# Side-chain swaps in a minibinder against the phosphocarrier protein NPr

The surface that this binder covered on the bacterial phosphocarrier protein NPr was a largely helical patch rich in methionine, bordered by polar and charged side chains. The binder, a miniprotein of 88 residues, met it with its second and third helices. None of the designs was made or assayed, and both the structures and the binding effects were computed.

Target sequence: MAKTTVTITNSLGMHARPAMAFVDTATGYNSSIKVVKDGQEVDGKSIMHLMMLAATKGTQLDIIADGDDADAAVAGLKDLVDRKFDEE

Starting binder: NENDENAPMSKDERKIIKKLLKTAKKFVKEVKENGFSKKELRAKLEAFMAKYDKFFAQLKAAGAPPARRYRLLEKMAKIAKKAGALLQ

In the starting model, the binder's second helix laid Leu45, Phe48, Met49, Tyr52 and Phe56 across a nonpolar surface formed by target Met20, Ile47, Met48 and Met52. From the same helix, Glu46, Asp53 and Lys60 reached target His49, Ser46 and Asp24, respectively. The third helix brought Arg69, Tyr70 and Leu73 to the region around target Ala16, Arg17 and Met20.

Each round made one swap in the parent sequence, the best binder up to that point. A swap was carried forward only if it improved predicted binding.

## Round 1: tyrosine in place of Asp53

Our calculations indicated that tyrosine in place of Asp53 strongly disfavored complex formation. The aspartate had hydrogen-bonded to target Ser46 and to the backbone of Ile47 and Met48, whereas the variant could not be placed reliably on the target. A compact carboxylate suits closely spaced hydrogen-bond donors, and a bulky phenol probably could not reproduce that arrangement.

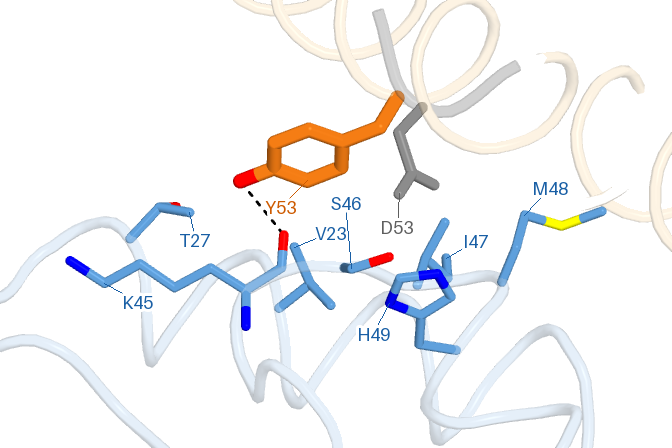
Tyrosine (orange) in place of Asp53 (gray), with target residues including Ser46, Ile47 and Met48 in blue. In every panel, a dashed line is a polar contact in that particular model; the discussion ignores those that don't recur across predictions.

## Round 2: phenylalanine in place of Leu73

The binder bearing phenylalanine in place of Leu73 was predicted to engage the target about as tightly as the parent sequence did. The ring kept leucine's contacts with target Ala16, Ile47 and Met51 and added Ala19 and Met48, while binder Asp53 ceased to rest against Met48. This nonpolar site apparently had room for a phenyl group but did not reward it.

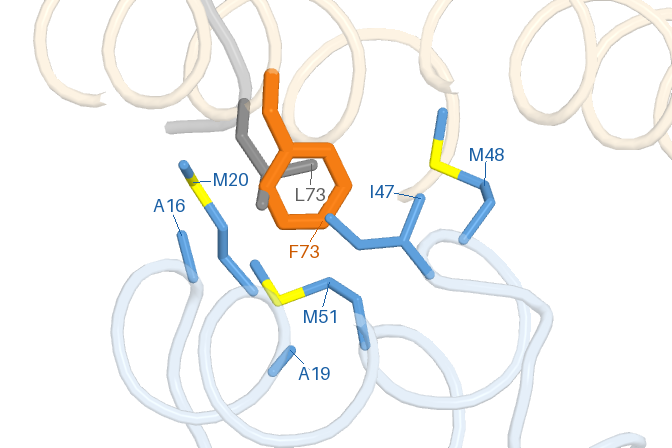
Phenylalanine in place of Leu73, among target Ala16, Ala19, Ile47, Met48 and Met51.

## Round 3: tryptophan in place of Tyr52

Swapped into the parent sequence, tryptophan in place of Tyr52 did not appreciably alter predicted binding. Either ring lay against target Met48, so the larger one found no new partner. Binder Asp53 lost its hydrogen bond to the backbone of target Ile47, at no evident net cost.

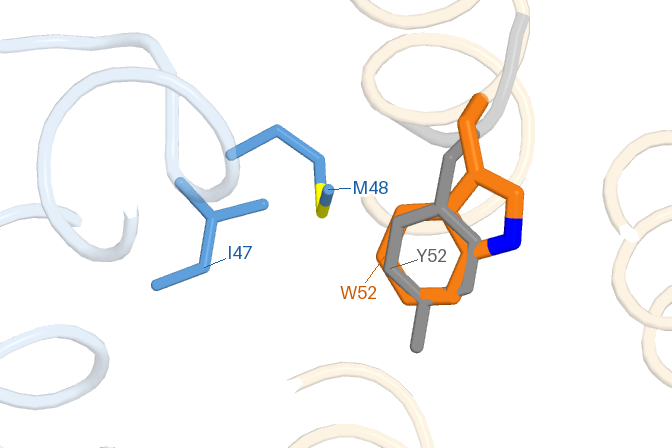
Tryptophan in place of Tyr52, beside target Ile47 and Met48.

## Round 4: tyrosine in place of Lys60

The calculations indicated that tyrosine in place of Lys60 disfavored complex formation. The lysine had lain against target Asp24 and formed a salt bridge with it. The variant gave no dependable model of the complex, but loss of that charge pairing was a plausible cause.

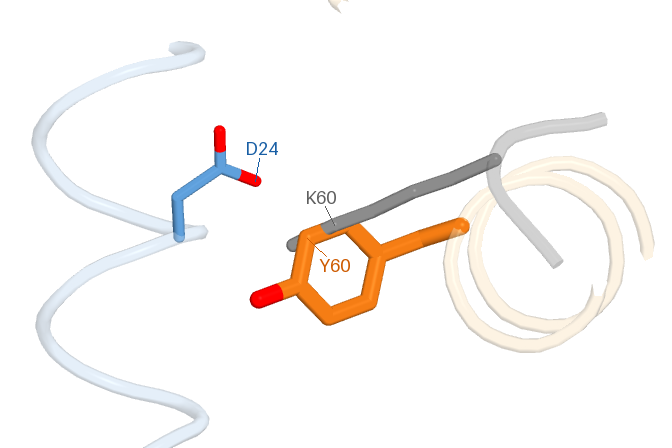
Tyrosine in place of Lys60, with target Asp24.

## Round 5: asparagine in place of Met49

With asparagine in place of Met49, the binder was expected to engage the target far less tightly than the parent sequence did. Methionine had spanned target Met48, His49 and Met52, and without it the binder's placement became uncertain. A short, polar amide was probably a poor cover for this largely nonpolar stretch.

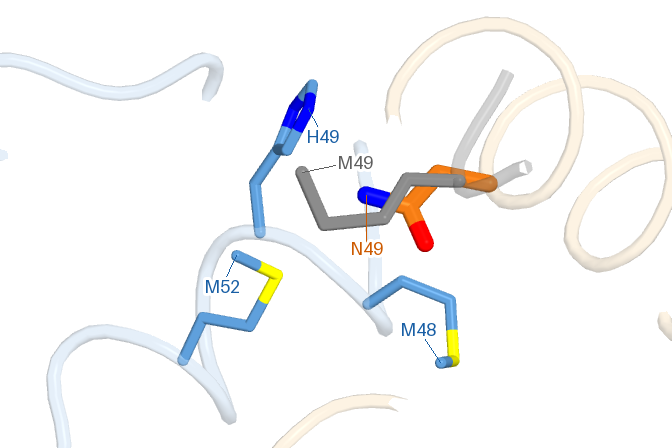
Asparagine in place of Met49, near target Met48, His49 and Met52.

## Round 6: glutamate in place of Tyr70

Introduced into the parent sequence, glutamate in place of Tyr70 greatly boosted predicted binding. Tyrosine had leaned on target Arg17 and Met20; glutamate stayed against Arg17 and formed a salt bridge with it. Further along the third helix, binder Glu74 gained contact with target Ala16 and a hydrogen bond to its backbone, and binder Lys81 reached target Met52.

A flexible, polar side chain may have let this helix settle better than the ring had, so the gain could not be assigned to the salt bridge alone. This variant became the parent sequence.

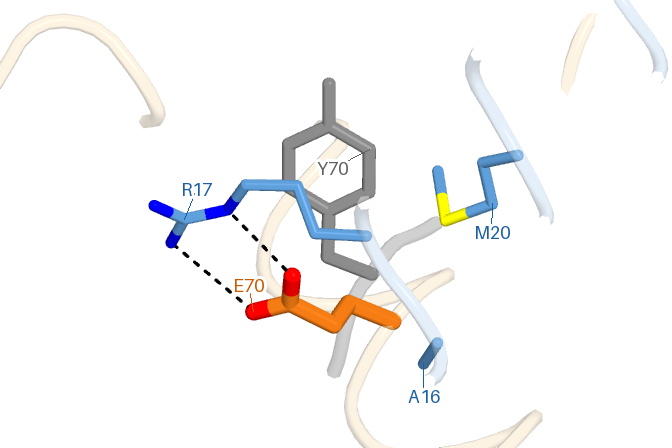
Glutamate in place of Tyr70, beside target Ala16, Arg17 and Met20.

## Round 7: lysine in place of Glu74

Our calculations indicated that lysine in place of Glu74 was roughly neutral toward complex formation. Lysine still touched target Ala16 but gave up the backbone hydrogen bond, while binder Lys60 gained contact with target Asp24. That hydrogen bond seemed either dispensable or readily offset.

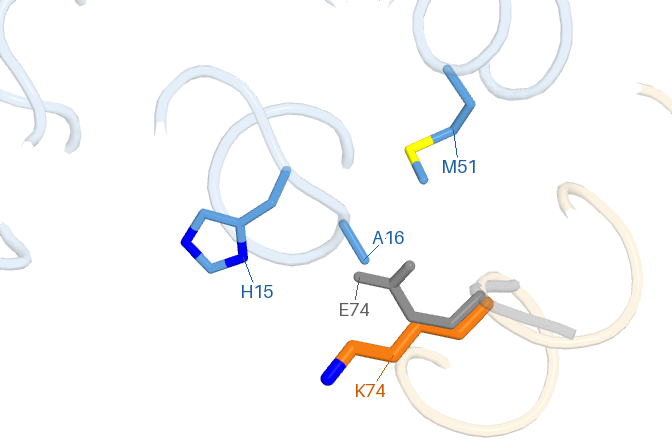
Lysine in place of Glu74, with target His15, Ala16 and Met51.

## Round 8: asparagine in place of Ala80

The binder bearing asparagine in place of Ala80 was predicted to hold the target far less tightly than the parent sequence did. Alanine, on the third helix, had only grazed target Met48 and Met52, and asparagine pressed against both. Meanwhile binder Glu74 lost its hydrogen bond to target Ala16, and binder Lys81 parted from target Met52. The larger, polar group probably disturbed a close approach to the methionines.

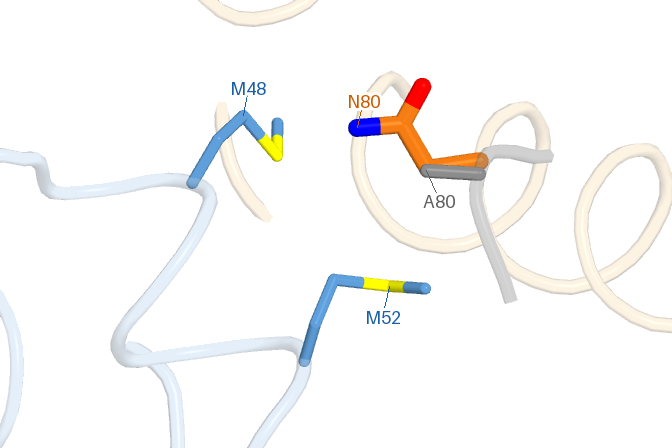
Asparagine in place of Ala80, facing target Met48 and Met52.

## Round 9: glycine in place of Glu70

Swapped into the parent sequence, glycine in place of Glu70 impaired computed binding. The contact and salt bridge with target Arg17 disappeared, leaving only a faint touch on Ala16 and Met20, and binder Leu73 lost contact with target Met20. Both the missing side chain and glycine's tendency to loosen helices may have contributed.

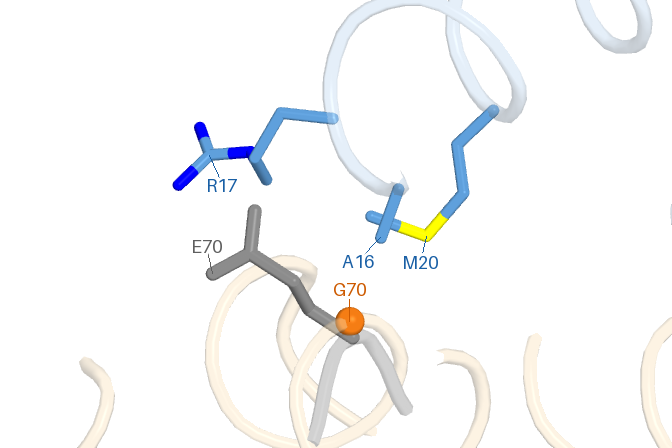
Glycine in place of Glu70, near target Ala16, Arg17 and Met20.

## Round 10: tryptophan in place of Arg69

By our calculations, tryptophan in place of Arg69 strongly disfavored complex formation. Both side chains contacted target Met20, but after the swap binder Phe56 no longer reached that methionine, and binder Tyr52 lost target Ile47. The rigid indole on the third helix may have disturbed the seating of the second.

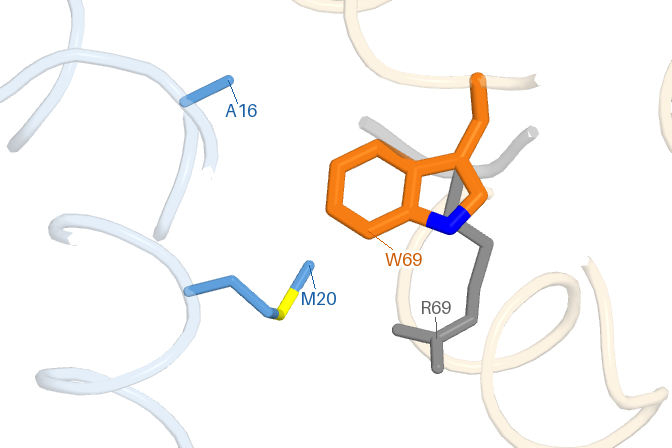
Tryptophan in place of Arg69, with target Ala16 and Met20.

## Round 11: arginine in place of Glu70

Carrying arginine in place of Glu70, the binder was predicted to engage the target about as tightly as the parent sequence did. The salt bridge gave way to a like charge near target Arg17, yet the new side chain lay along Ala16, Arg17 and Met20. Broader contact may have offset the repulsion. Taken with tyrosine and glycine, this suggested that a long, flexible, polar side chain mattered more than the sign of its charge.

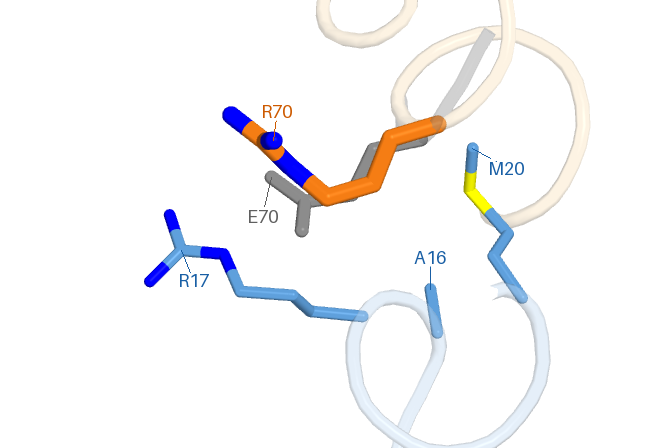
Arginine in place of Glu70, beside target Ala16, Arg17 and Met20.

## Round 12: glutamate in place of Leu73

Introduced into the parent sequence, glutamate in place of Leu73 weakened predicted binding. It retained contact with target Ala16, Ile47 and Met51 but not Met20. Target Ile47 also lost its contact with binder Tyr52 and its backbone hydrogen bond to binder Asp53. Stripping water from a carboxylate among nonpolar neighbors was the likely penalty.

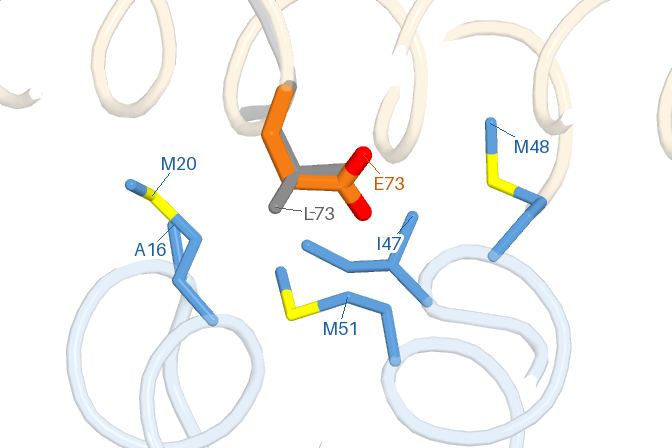
Glutamate in place of Leu73, among target Ala16, Met20, Ile47 and Met51.

## Round 13: glutamate in place of Asn3

The calculations indicated that glutamate in place of Asn3 was essentially neutral toward complex formation. Neither residue, in a loop near the binder's amino terminus, made lasting contact with the target, so the added charge apparently found no partner.

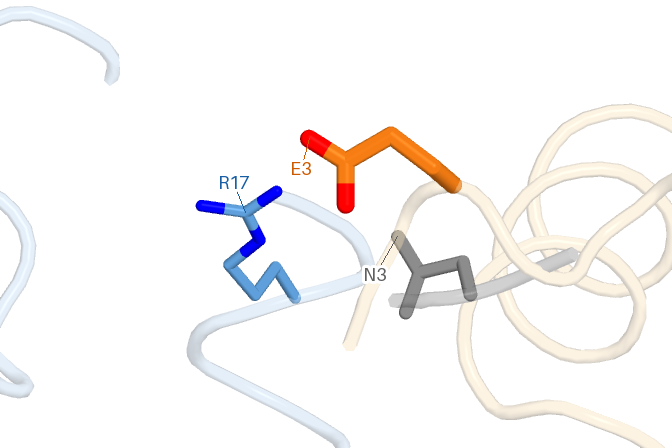
Glutamate in place of Asn3, with target Arg17.

## Round 14: tyrosine in place of Asn3

The binder bearing tyrosine in place of Asn3 was expected to engage the target about as tightly as the parent sequence did. Like asparagine, the ring formed no persistent contact. Indifference to both charge and bulk suggested that this position lay outside the working interface.

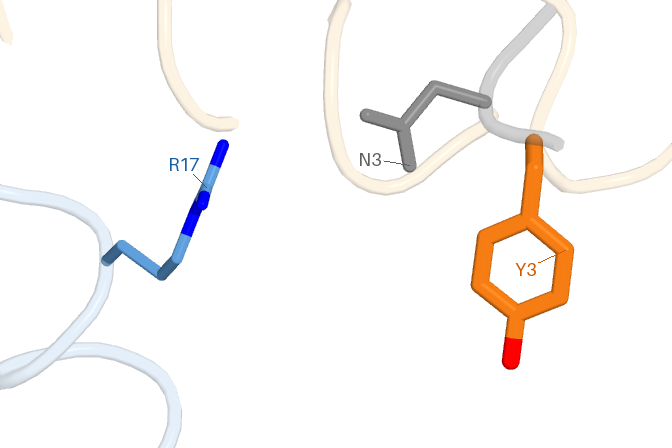
Tyrosine in place of Asn3, with target Arg17.

## Round 15: tryptophan in place of Leu73

Swapped into the parent sequence, tryptophan in place of Leu73 severely impaired predicted binding. The indole kept target Met20 and Ile47 and reached Met48, but lost Ala16 and Met51. On the binder's second helix, Phe56 gained target Val23, while Met49 lost target Met52 and Tyr52 lost target Ile47. A site that had accepted phenylalanine appeared to be overfilled by tryptophan.

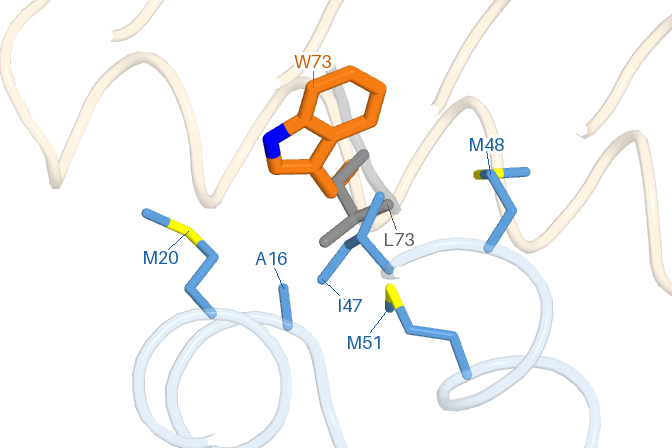
Tryptophan in place of Leu73, among target Ala16, Met20, Ile47, Met48 and Met51.

## Round 16: lysine in place of Ala43

Our calculations indicated that lysine in place of Ala43 made little difference to complex formation. Although on the second helix, neither side chain was in sustained contact with the target. Binder Tyr52 lost its contact with target Ile47 here too, suggesting that this loss alone carried little weight.

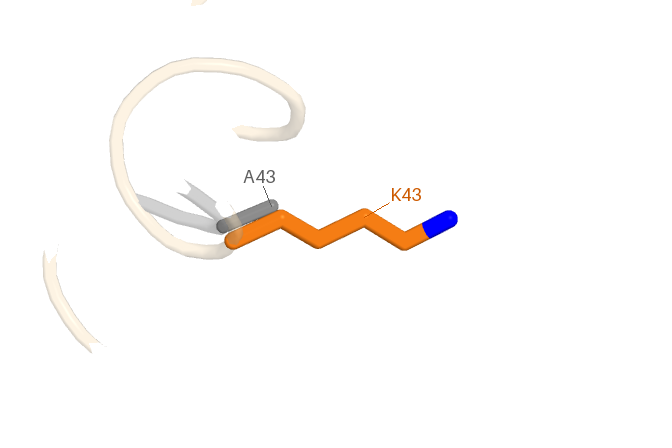
Lysine in place of Ala43, with no target residue near enough to be shown.

## Round 17: methionine in place of Tyr52

With methionine in place of Tyr52, the binder was predicted to engage the target more tightly than the parent sequence did. Tyrosine had touched target Ile47 and Met48, and methionine touched only Met48. Elsewhere, binder Lys60 and Glu70 gained contact with target Asp24 and Ala16, respectively, while binder Phe56 lost target Met20.

The contacts did not clearly explain the gain, though a pliable thioether may have fitted target Met48 better than the rings of tyrosine or tryptophan. The swap was carried forward alongside Glu70.

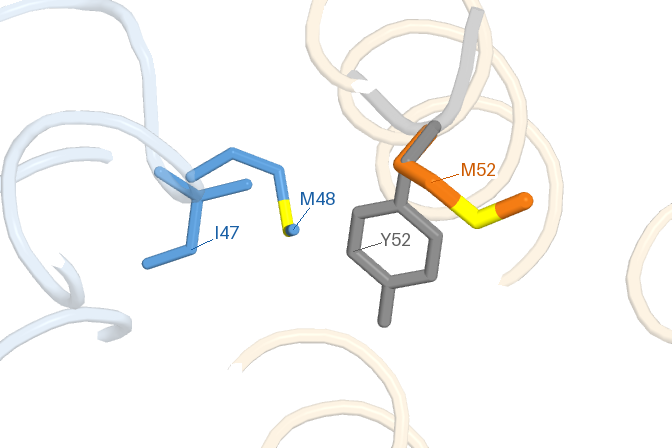
Methionine in place of Tyr52, beside target Ile47 and Met48.

## Round 18: tryptophan in place of Met49

Introduced into the new parent sequence, tryptophan in place of Met49 sharply reduced computed binding. It touched the same target residues as methionine had, Met48, His49 and Met52, but binder Glu46 lost its hydrogen bond to target His49. Since asparagine had also fared badly, the site seemed to need a side chain both nonpolar and slender.

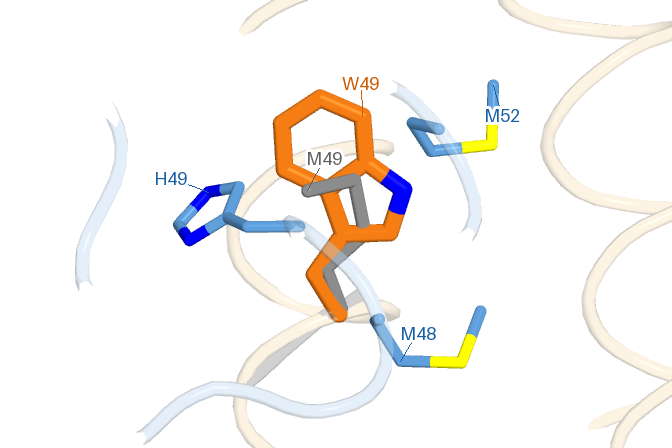
Tryptophan in place of Met49, near target Met48, His49 and Met52.

## Round 19: aspartate in place of Ala80

By our calculations, aspartate in place of Ala80 disfavored complex formation. In this parent sequence alanine rested against target Met52, and aspartate reached Met48 as well. As with asparagine, the added contact probably came at the price of crowding a polar group against nonpolar side chains.

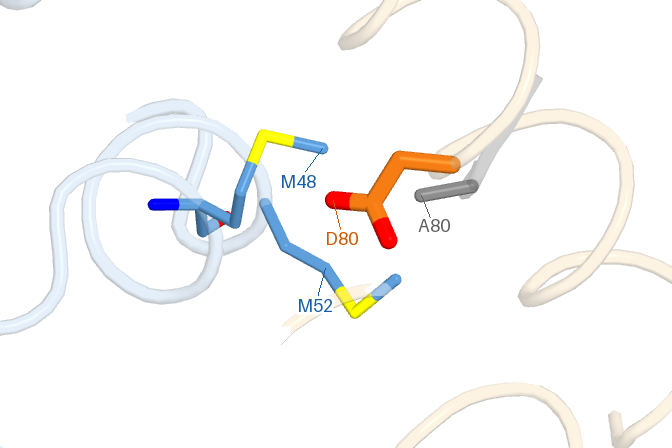
Aspartate in place of Ala80, facing target Met48 and Met52.

## The resulting design

The best design overall came from round 17 and combined glutamate in place of Tyr70 with methionine in place of Tyr52. Its predicted binding was far better than that of the starting binder, and its interface was modelled with confidence.

Final binder: NENDENAPMSKDERKIIKKLLKTAKKFVKEVKENGFSKKELRAKLEAFMAKMDKFFAQLKAAGAPPARRERLLEKMAKIAKKAGALLQ

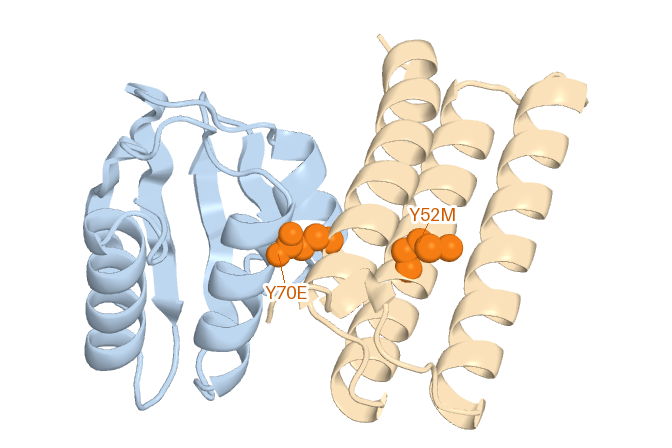
The whole final complex, with the target in pale blue, the binder in pale orange and the changed binder side chains, Met52 and Glu70, as orange spheres.

## What NPr asked of a binder

On the binder's second helix, the predictions favored flexible, nonpolar side chains against the target's methionines. Methionine was preferred to asparagine and tryptophan at position 49, and to tyrosine at 52. They also favored keeping the polar anchors: Asp53 for target Ser46 and the adjoining backbone, and Lys60 for target Asp24, although each was compared only with tyrosine. Binder Glu46 and Phe56, like Met76, Ala77 and Lys81 on the third helix, contacted the target in the final model but were never varied.

On the third helix, the predictions favored leucine or phenylalanine at 73, a small alanine at 80, and arginine over tryptophan at 69. Position 70, beside target Arg17, did best with a long, charged side chain of either sign. Binder positions 3, 43 and 74 tolerated the swaps tried.

The changes to avoid, by the same predictions, were tryptophan at 49, 69 or 73, tyrosine at 53, 60 or 70, glycine at 70, and polar groups at 49, 73 or 80. On this surface, a side chain's size, flexibility and polarity were better guides than how much of the target it touched.